Editing a minibinder against a Sphingomonas thermonuclease family protein

The target was a thermonuclease family protein from Sphingomonas, or possibly one domain of it: MPAVIDCPSAYVVDGDSLRCGAERLRLLGIDAPELNDCPRWRTCVSGDGAQSRASLVRGLKQGRLRYRLVTRDRFGRAVVRAWAGKTDLSCWQLRYGAAIYKVHWDTGGEIGRACARR

The starting design was a minibinder of 90 residues: GKSVAEKGMDKIVDLLEKYGLKELIPDLKAFNDLTEQGKTDTPEAKKLLKKIFDRLIKAGADKKEVNKYMYMAITGKVNDNFDFEKWAKQ

Structure prediction before any mutation:
């Protein structure tokens, strides 16, 4: 199993992304509304990107950020399971309606199972 | 700053517009959706890009230029020697 990495200083980029130092992190299994313009080659989630980001900021306050690498995307981001304390941040965003679940992005169903109570 | 992959995707859109092929933008979106699932090297993803590639070449786009942007979009890297047609067959 890949190691869980502690991130003592995290920055929320948008509703499904964080930065830990030089690492860009993308939350596994979810897609959030964009803060900015949707690229013409991308299908973007409807909704308020600023509210989605604010939700993730609140999620990060639940504790120290820790993450586990699942894969890397072609944009250089680490696609991760991430926790703030005991709170899974993908589950947090789904629970508060801040992102949508993308089953095809959740290979193996890890997020679907982890977040099944809601 | 945009990543190399994002620049490649933008350039493919520019080519589609230049050659009157805007109706293929949904196919490029579908390709992107597959890459976000980790399915870049699947037959489905390759068929979508091959459709776009073949239509651009038929419309008169420069093959070297299209190969370059396809590699950027697929890998997030630059490679002047990429052979898209070989990649699409694998």
């Amino acid at each position: 199993m890949p190691a869980v990495i502690d991130c003592p200083s995290a920055y929320v980029v948008d509703g499904d992304s964080l930065r830990c130092g030089a690492e860009r992190l993308r939350l596994l299994g979810i897609d959030a509304p964009e803060l900015n313009d949707c690229p013409r080659w991308r299908t973007c989630v409807s909704g308020d990107g600023a509210q989605s980001r604010a939700s993730l900021v609140r999620g990060l306050k639940q504790g120290r950020l820790r993450y586990r690498l699942v894969t890397r995307d072609r944009f250089g981001r680490a696609v991760v399971r991430a926790w703030a304390g005991k709170t899974d941040l993908s589950c947090w965003q789904l629970r508060y309606g801040a992102a949508i679940y993308k089953v095809h992005w959740d290979t193996g169903g890890e997020i679907g199972r982890a977040c099944a109570r809601r | 700053g945009k990543s190399v992959a994002e620049k490649g995707m933008d350039k493919i859109v520019d080519l589609l517009e230049k050659y009157g092929l805007k109706e293929l933008i949904p196919d490029l979106k579908a390709f992107n959706d597959l890459t976000e699932q980790g399915k870049t090297d699947t037959p489905e993803a390759k068929k979508l890009l091959k459709k776009i590639f073949d239509r651009l070449i038929k419309a008169g786009a420069d093959k070297k230029e299209v190969n370059k942007y396809m590699y950027m979009a697929i890998t997030g890297k630059v490679n002047d020697n990429f052979d898209f047609e070989k990649w699409a067959k694998q």

The site was largely made of loops, rich in arginines and aromatic rings. The binder's first helix lay against target Arg40, Trp41, Arg74 and Phe75. Its second helix also met target Trp41 and Arg74, and the following loop reached target Arg42, His104 and Trp105.

All structures and outcomes here were computed by a predictive model, and none was measured in the laboratory. Each mutant was made from, and compared with, the best design so far, which we will call the parent. Residues belong to the binder unless marked as the target's.

We begin with Asp10→Glu, which ranked about level with the parent and was not kept. In the first helix, the aspartate had made a hydrogen bond to target Trp41, whereas the longer glutamate bonded to the backbone of target Arg40. One polar contact apparently stood in for the other.

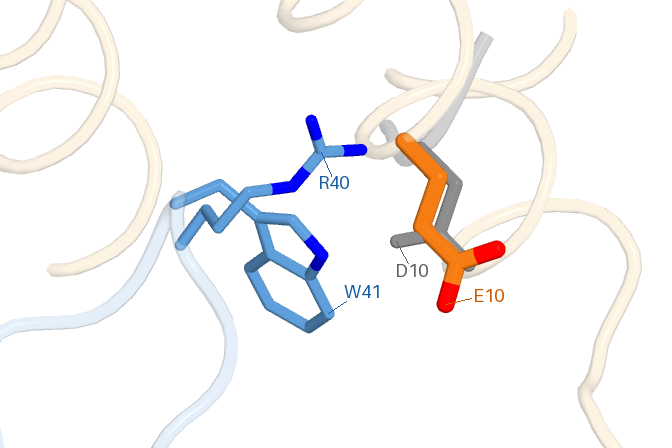
Asp10→Glu beside target Arg40 and Trp41, with the old side chain in gray, the new one in orange and target residues in blue. Here and below, any dashes link polar atoms that lie close in one sampled model; some don't hold up in repeat predictions, and the text doesn't count them.

Leu28→Pro ranked far lower. The leucine had rested against target Trp41 from the second helix, and the mutant could not be placed reliably on the target. Proline lacks the backbone hydrogen that a helix needs, so it may have distorted the helix as well as removing a hydrophobic contact.

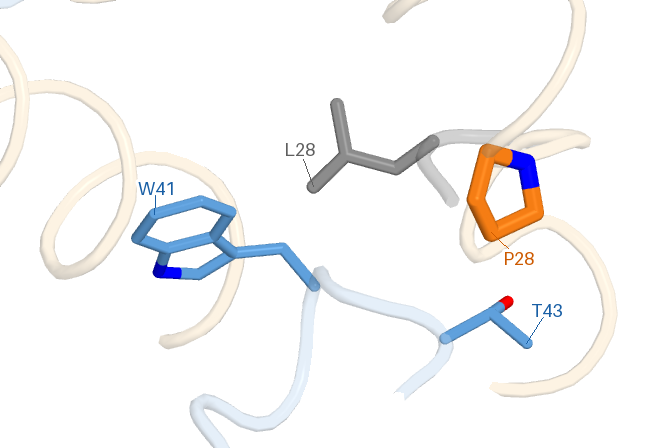
Leu28→Pro laid onto the parent's pose, near target Trp41 and Thr43.

Glu36→Lys was predicted to bind far better, and it became the parent. This loop residue stayed against target Trp105, but gave up a salt bridge with target Arg42 and brought a positive charge close to target Arg26, Arg42 and Arg77. That local chemistry does not explain the gain. The benefit may have come from elsewhere: Asp10 formed a salt bridge with target Arg40, while Asp33 gained one with target Lys102 and a backbone hydrogen bond with target Trp105.

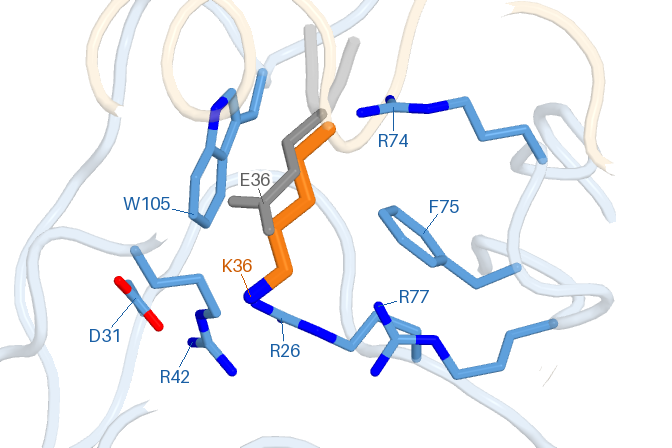
Glu36→Lys among target residues including Arg26, Arg42, Arg77 and Trp105.

The combination Asp14→Trp/Asn32→Pro/Ile74→Asp ranked far worse, with no dependable model of the complex. Asp14 had paired with target Arg40, Asn32 had touched target Trp41 and hydrogen-bonded to target Arg74, and Ile74 had only grazed that same arginine. Proline in the second helix is a plausible culprit, but its effect cannot be separated from those of the other edits.

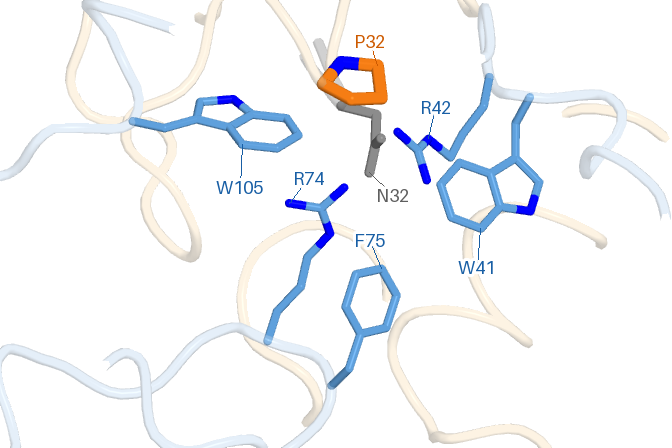
Asn32→Pro with target Trp41, Arg42, Arg74, Phe75 and Trp105.

Asp33→Ile was predicted to be very damaging. From the second helix, the aspartate had linked to target Lys102 and Trp105, while isoleucine found no lasting partner. Other polar contacts went too, including that of Gln37 with the backbone of target Leu27. This suggests that the aspartate helped seat the surrounding stretch of binder.

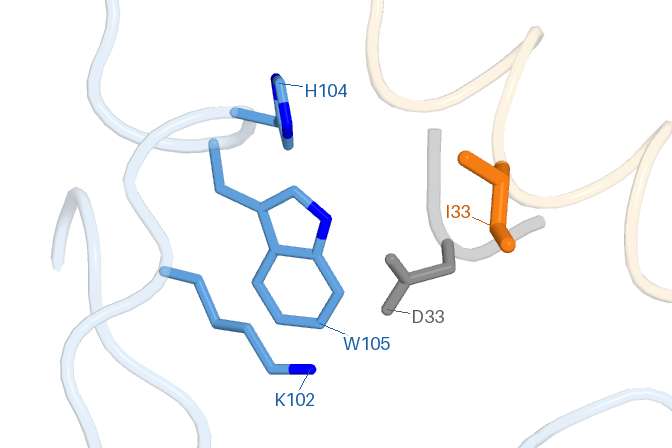
Asp33→Ile beside target Lys102, His104 and Trp105.

Val13→Trp/Gln37→Met/Ile74→Lys ranked far lower. Methionine kept the glutamine's contact with target Val79 and Trp105, but could not reproduce its hydrogen bonds to the backbone of target Leu27 and Gly29. Trp13 still lay against target Arg40 and Trp41, though Glu17 and Leu28 lost their respective contacts with those residues, perhaps through crowding. Position 74 stayed on the fringe. Either set of losses could have mattered.

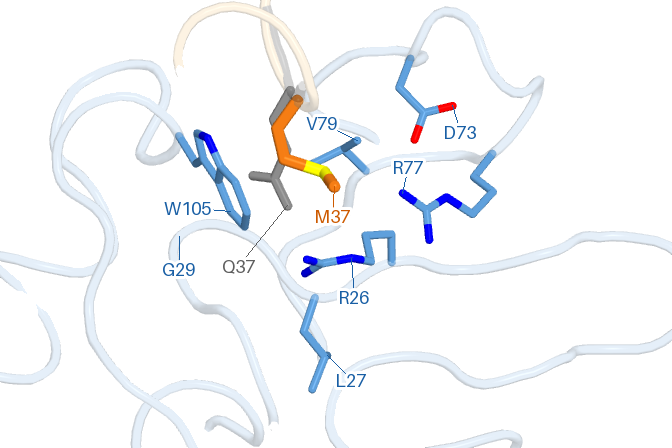
Gln37→Met with target residues including Leu27, Gly29, Val79 and Trp105.

Ala5→Val was predicted to be harmless, and the parent stayed as it was. Both side chains sat against target Arg74 and Phe75, so this end of the first helix seemed to have room for a little more bulk without profiting from it.

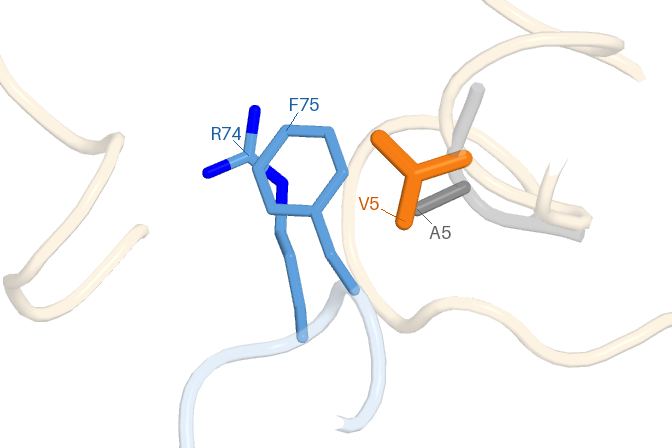
Ala5→Val beside target Arg74 and Phe75.

With Glu6→Val/Asp10→Phe/Thr40→Tyr, the design ranked far worse, and its position on the target became uncertain. Glu6 had leaned on target Trp41 and Phe75, Asp10 had made polar contacts with target Arg40 and Trp41, and the loop residue Thr40 had touched target Arg74. Removing acids opposite a basic surface may have hurt, as may the added rings.

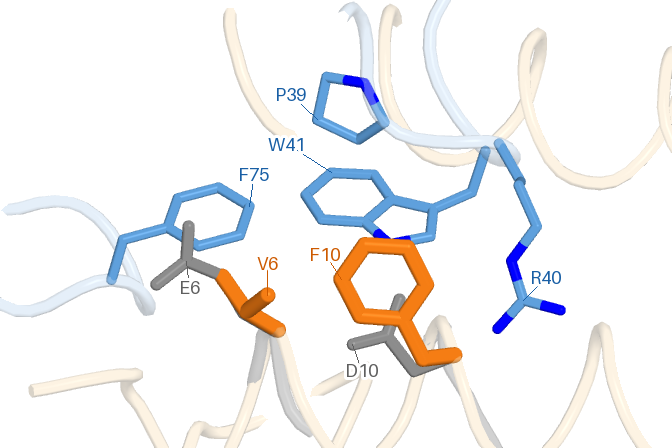
Asp10→Phe and Glu6→Val laid onto the parent's pose, with target Pro39, Arg40, Trp41 and Phe75.

Glu6→Lys/Asp10→Glu/Lys29→Ala was predicted to bind far worse. Glu10 preserved the salt bridge with target Arg40, but position 6 lost touch with target Phe75. In the second helix, alanine scarcely reached target Trp41, where lysine had covered both that ring and target Arg42. Asp33 also lost its links to target Lys102 and Trp105. Since Asp10→Glu alone had been neutral in the starting design, suspicion falls on the other two edits.

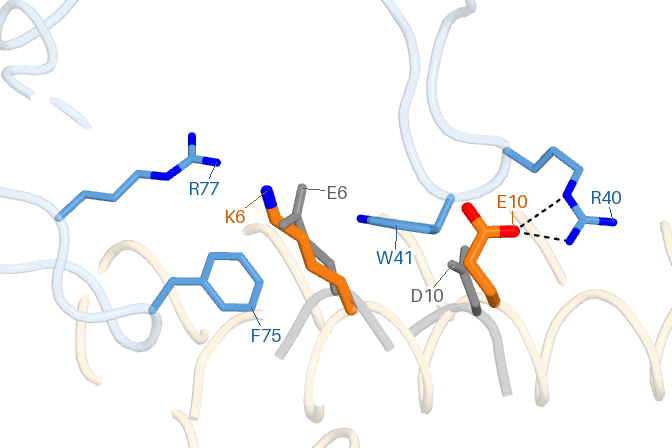
Asp10→Glu and Glu6→Lys with target Arg40, Trp41, Phe75 and Arg77.

Asp10→Glu/Lys29→Arg/Lys39→Pro ranked higher, and all three edits were carried forward. Arg29 still lay along target Trp41 and Arg42 and added a hydrogen bond to the backbone of target Arg40. Glu10 rested on target Trp41 without the aspartate's polar contacts. Neither residue at position 39 held on to the target, although proline might have stiffened that loop. No single edit can take the credit.

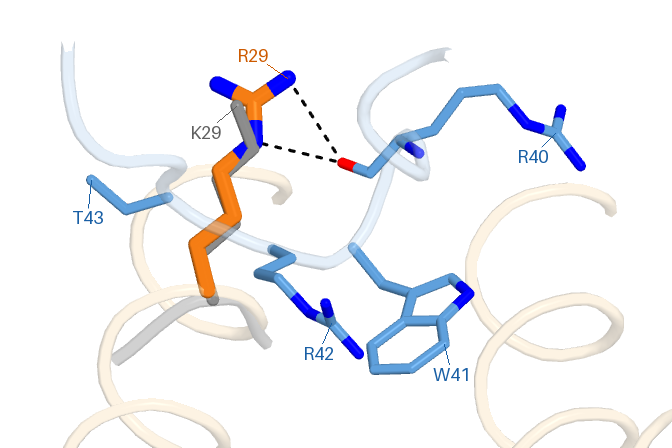
Lys29→Arg beside target Arg40, Trp41, Arg42 and Thr43.

Ala5→Val/Glu6→Asp/Val13→Glu was predicted to be harmful. Val5 kept the alanine's contacts, and Asp6 and Glu13 even made new salt bridges with target Arg42 and Arg40, respectively. However, position 6 and Ser3 came away from target Phe75, and Asp14 lost its own bridge to target Arg40. The new ion pairs may have been poor compensation for the packing and pairing they replaced.

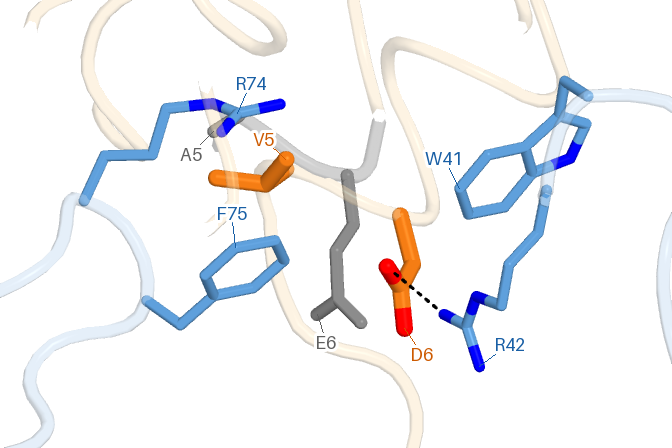
Glu6→Asp and Ala5→Val with target Trp41, Arg42, Arg74 and Phe75.

Glu10→Asp/Lys36→Pro/Gln37→Asp ranked lower. Asp10 recovered its polar contacts with target Arg40 and Trp41, and Pro36 remained against target Trp105. Asp37, however, only brushed the surface, without the glutamine's bonds to the backbone of target Leu27 and Gly29. The shorter side chain, unable to donate a hydrogen bond, is a likely cause, though proline may also have constrained the loop.

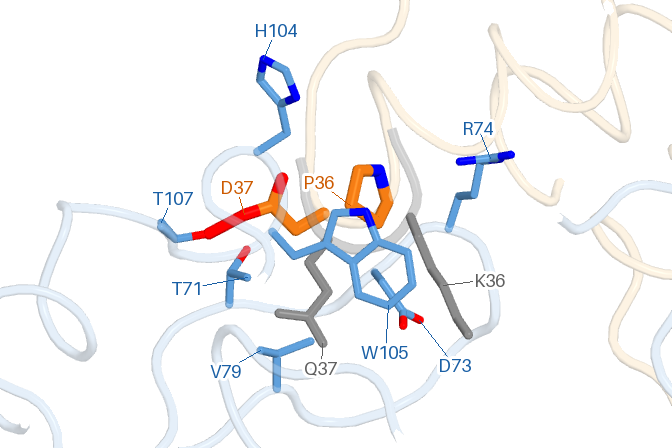
Gln37→Asp and Lys36→Pro with target residues including Asp73, Val79, His104 and Trp105.

Lys36→Glu ranked better and became the parent. Still against target Trp105, the glutamate formed salt bridges with target Arg26, Arg42 and Arg77, which presumably outweighed its closeness to target Asp31. Notice that this reversed an edit that had earlier ranked far higher. In the starting design, Glu36 had paired only with target Arg42, and Asp33 had not been engaged. Now the acid reached the whole arginine cluster while Asp33 held its place, so the preferred charge seems to have depended on how the rest of the binder sat.

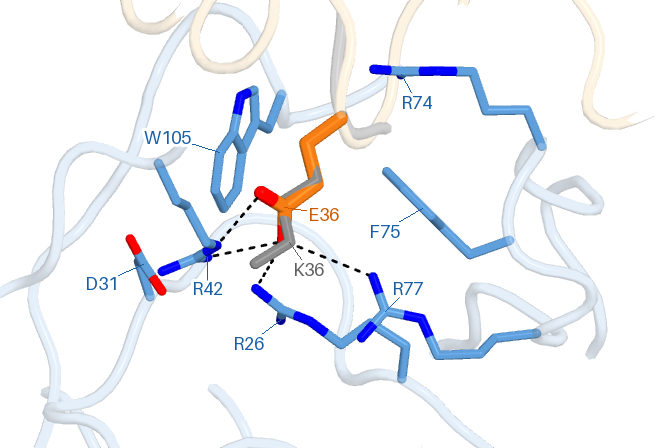
Lys36→Glu among target residues including Arg26, Asp31, Arg42, Arg77 and Trp105.

Thr35→Ser was predicted to be tolerated, but did not replace the parent. At the end of the second helix, serine kept the backbone hydrogen bond with target Arg74 and dropped the threonine's other bond to it, which apparently contributed little.

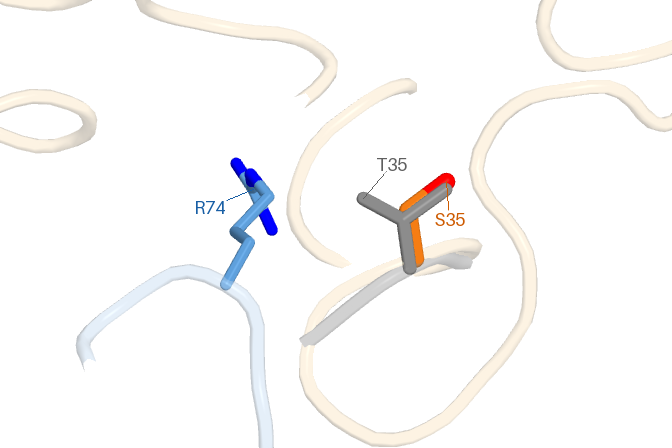
Thr35→Ser beside target Arg74.

Thr75→Phe left the ranking about where it was and was set aside. Both residues, in the fourth helix, made only glancing contact with target Arg74, so the ring probably had little to pack against.

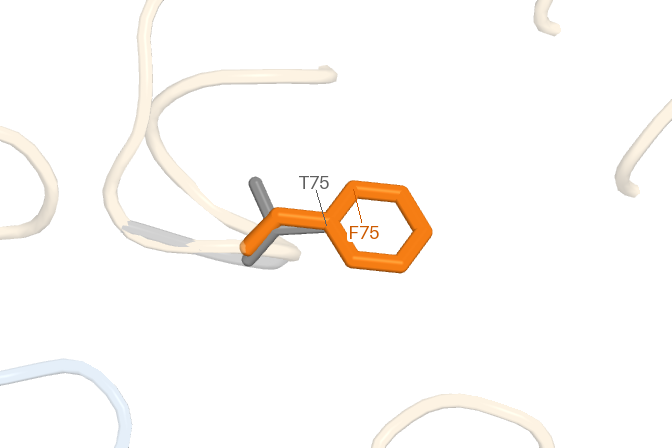
Thr75→Phe, with no target residue near enough to be drawn.

Arg29→Lys ranked about the same, and arginine stayed. Lysine lost the hydrogen bond to the backbone of target Arg40 but still lay along target Trp41 and Arg42. That argues that the long side chain mattered more than the extra bond, and it cautions against crediting arginine for the earlier gain.

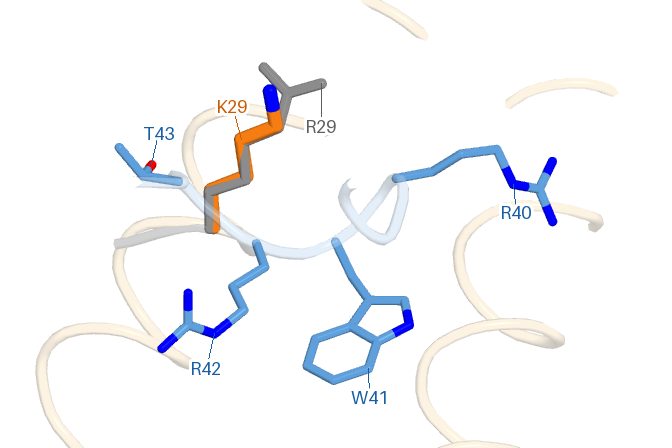
Arg29→Lys beside target Arg40, Trp41, Arg42 and Thr43.

Arg29→Lys/Gln37→Phe/Ala73→Phe was predicted to bind far worse. Lys29 had been neutral alone, and Phe73 retained the alanine's backbone hydrogen bond with target Arg74. Phe37 sat against target Arg26, Val79 and Trp105 without bonding to the backbone of target Leu27 and Gly29. Meanwhile Glu36 lost its bridge to target Arg26, and Asn32 its bond to target Arg74. Losing the glutamine is the likeliest explanation, although bulk at position 73 cannot be excluded.

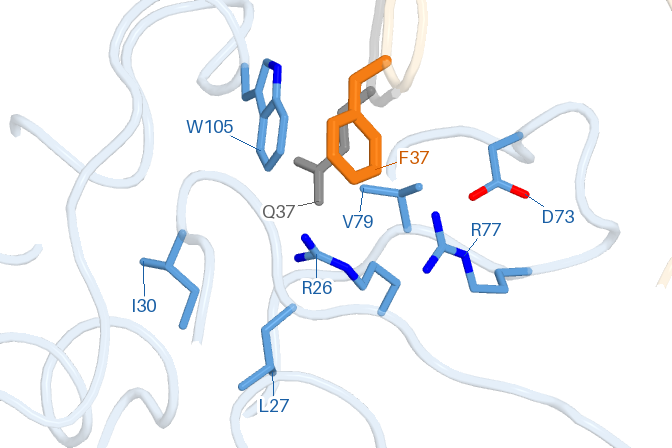
Gln37→Phe with target residues including Arg26, Leu27, Val79 and Trp105.

The best design overall was thus the one produced by Lys36→Glu. It differed from the start only by Asp10→Glu/Lys29→Arg/Lys39→Pro, yet ranked far higher, and its interface was predicted with confidence.

Its sequence was: GKSVAEKGMEKIVDLLEKYGLKELIPDLRAFNDLTEQGPTDTPEAKKLLKKIFDRLIKAGADKKEVNKYMYMAITGKVNDNFDFEKWAKQ

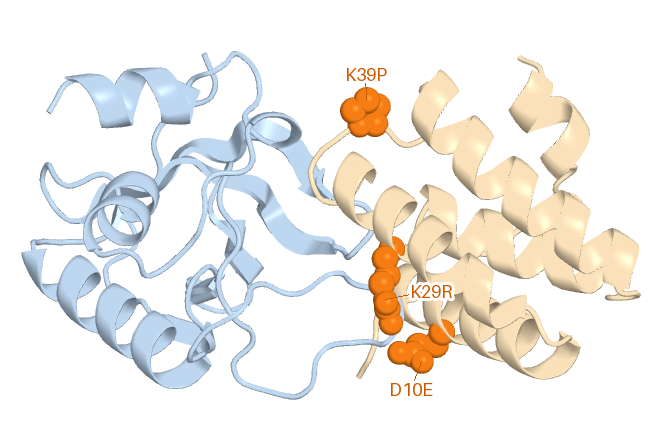
The final complex, with the target in pale blue, the binder in pale orange and the side chains that differ from the start as orange spheres.

So what did this target want from a binder? The predictions favored helices that enclosed target Trp41, using hydrophobic Met9, Val13 and Leu28 together with Glu6, Asn32 and a long arginine or lysine at position 29. Alanine or valine at position 5 suited target Arg74 and Phe75. Around that core they favored well-placed acids: positions 10, 14 and 17 facing target Arg40, Asp33 facing target Lys102, and Glu36 where it could reach target Arg26, Arg42 and Arg77 together. They also appeared to favor glutamine at position 37, bonded to the target's backbone, although it was only ever replaced alongside other edits.

The predictions argued against proline in the second helix and against isoleucine in place of Asp33. Less directly, they argued against replacing Glu6, Val13 or Gln37, or cutting position 29 down to alanine. Even on this arginine-rich surface, adding salt bridges did not guarantee a higher rank, and each charge was best judged together with the contacts gained and lost around it.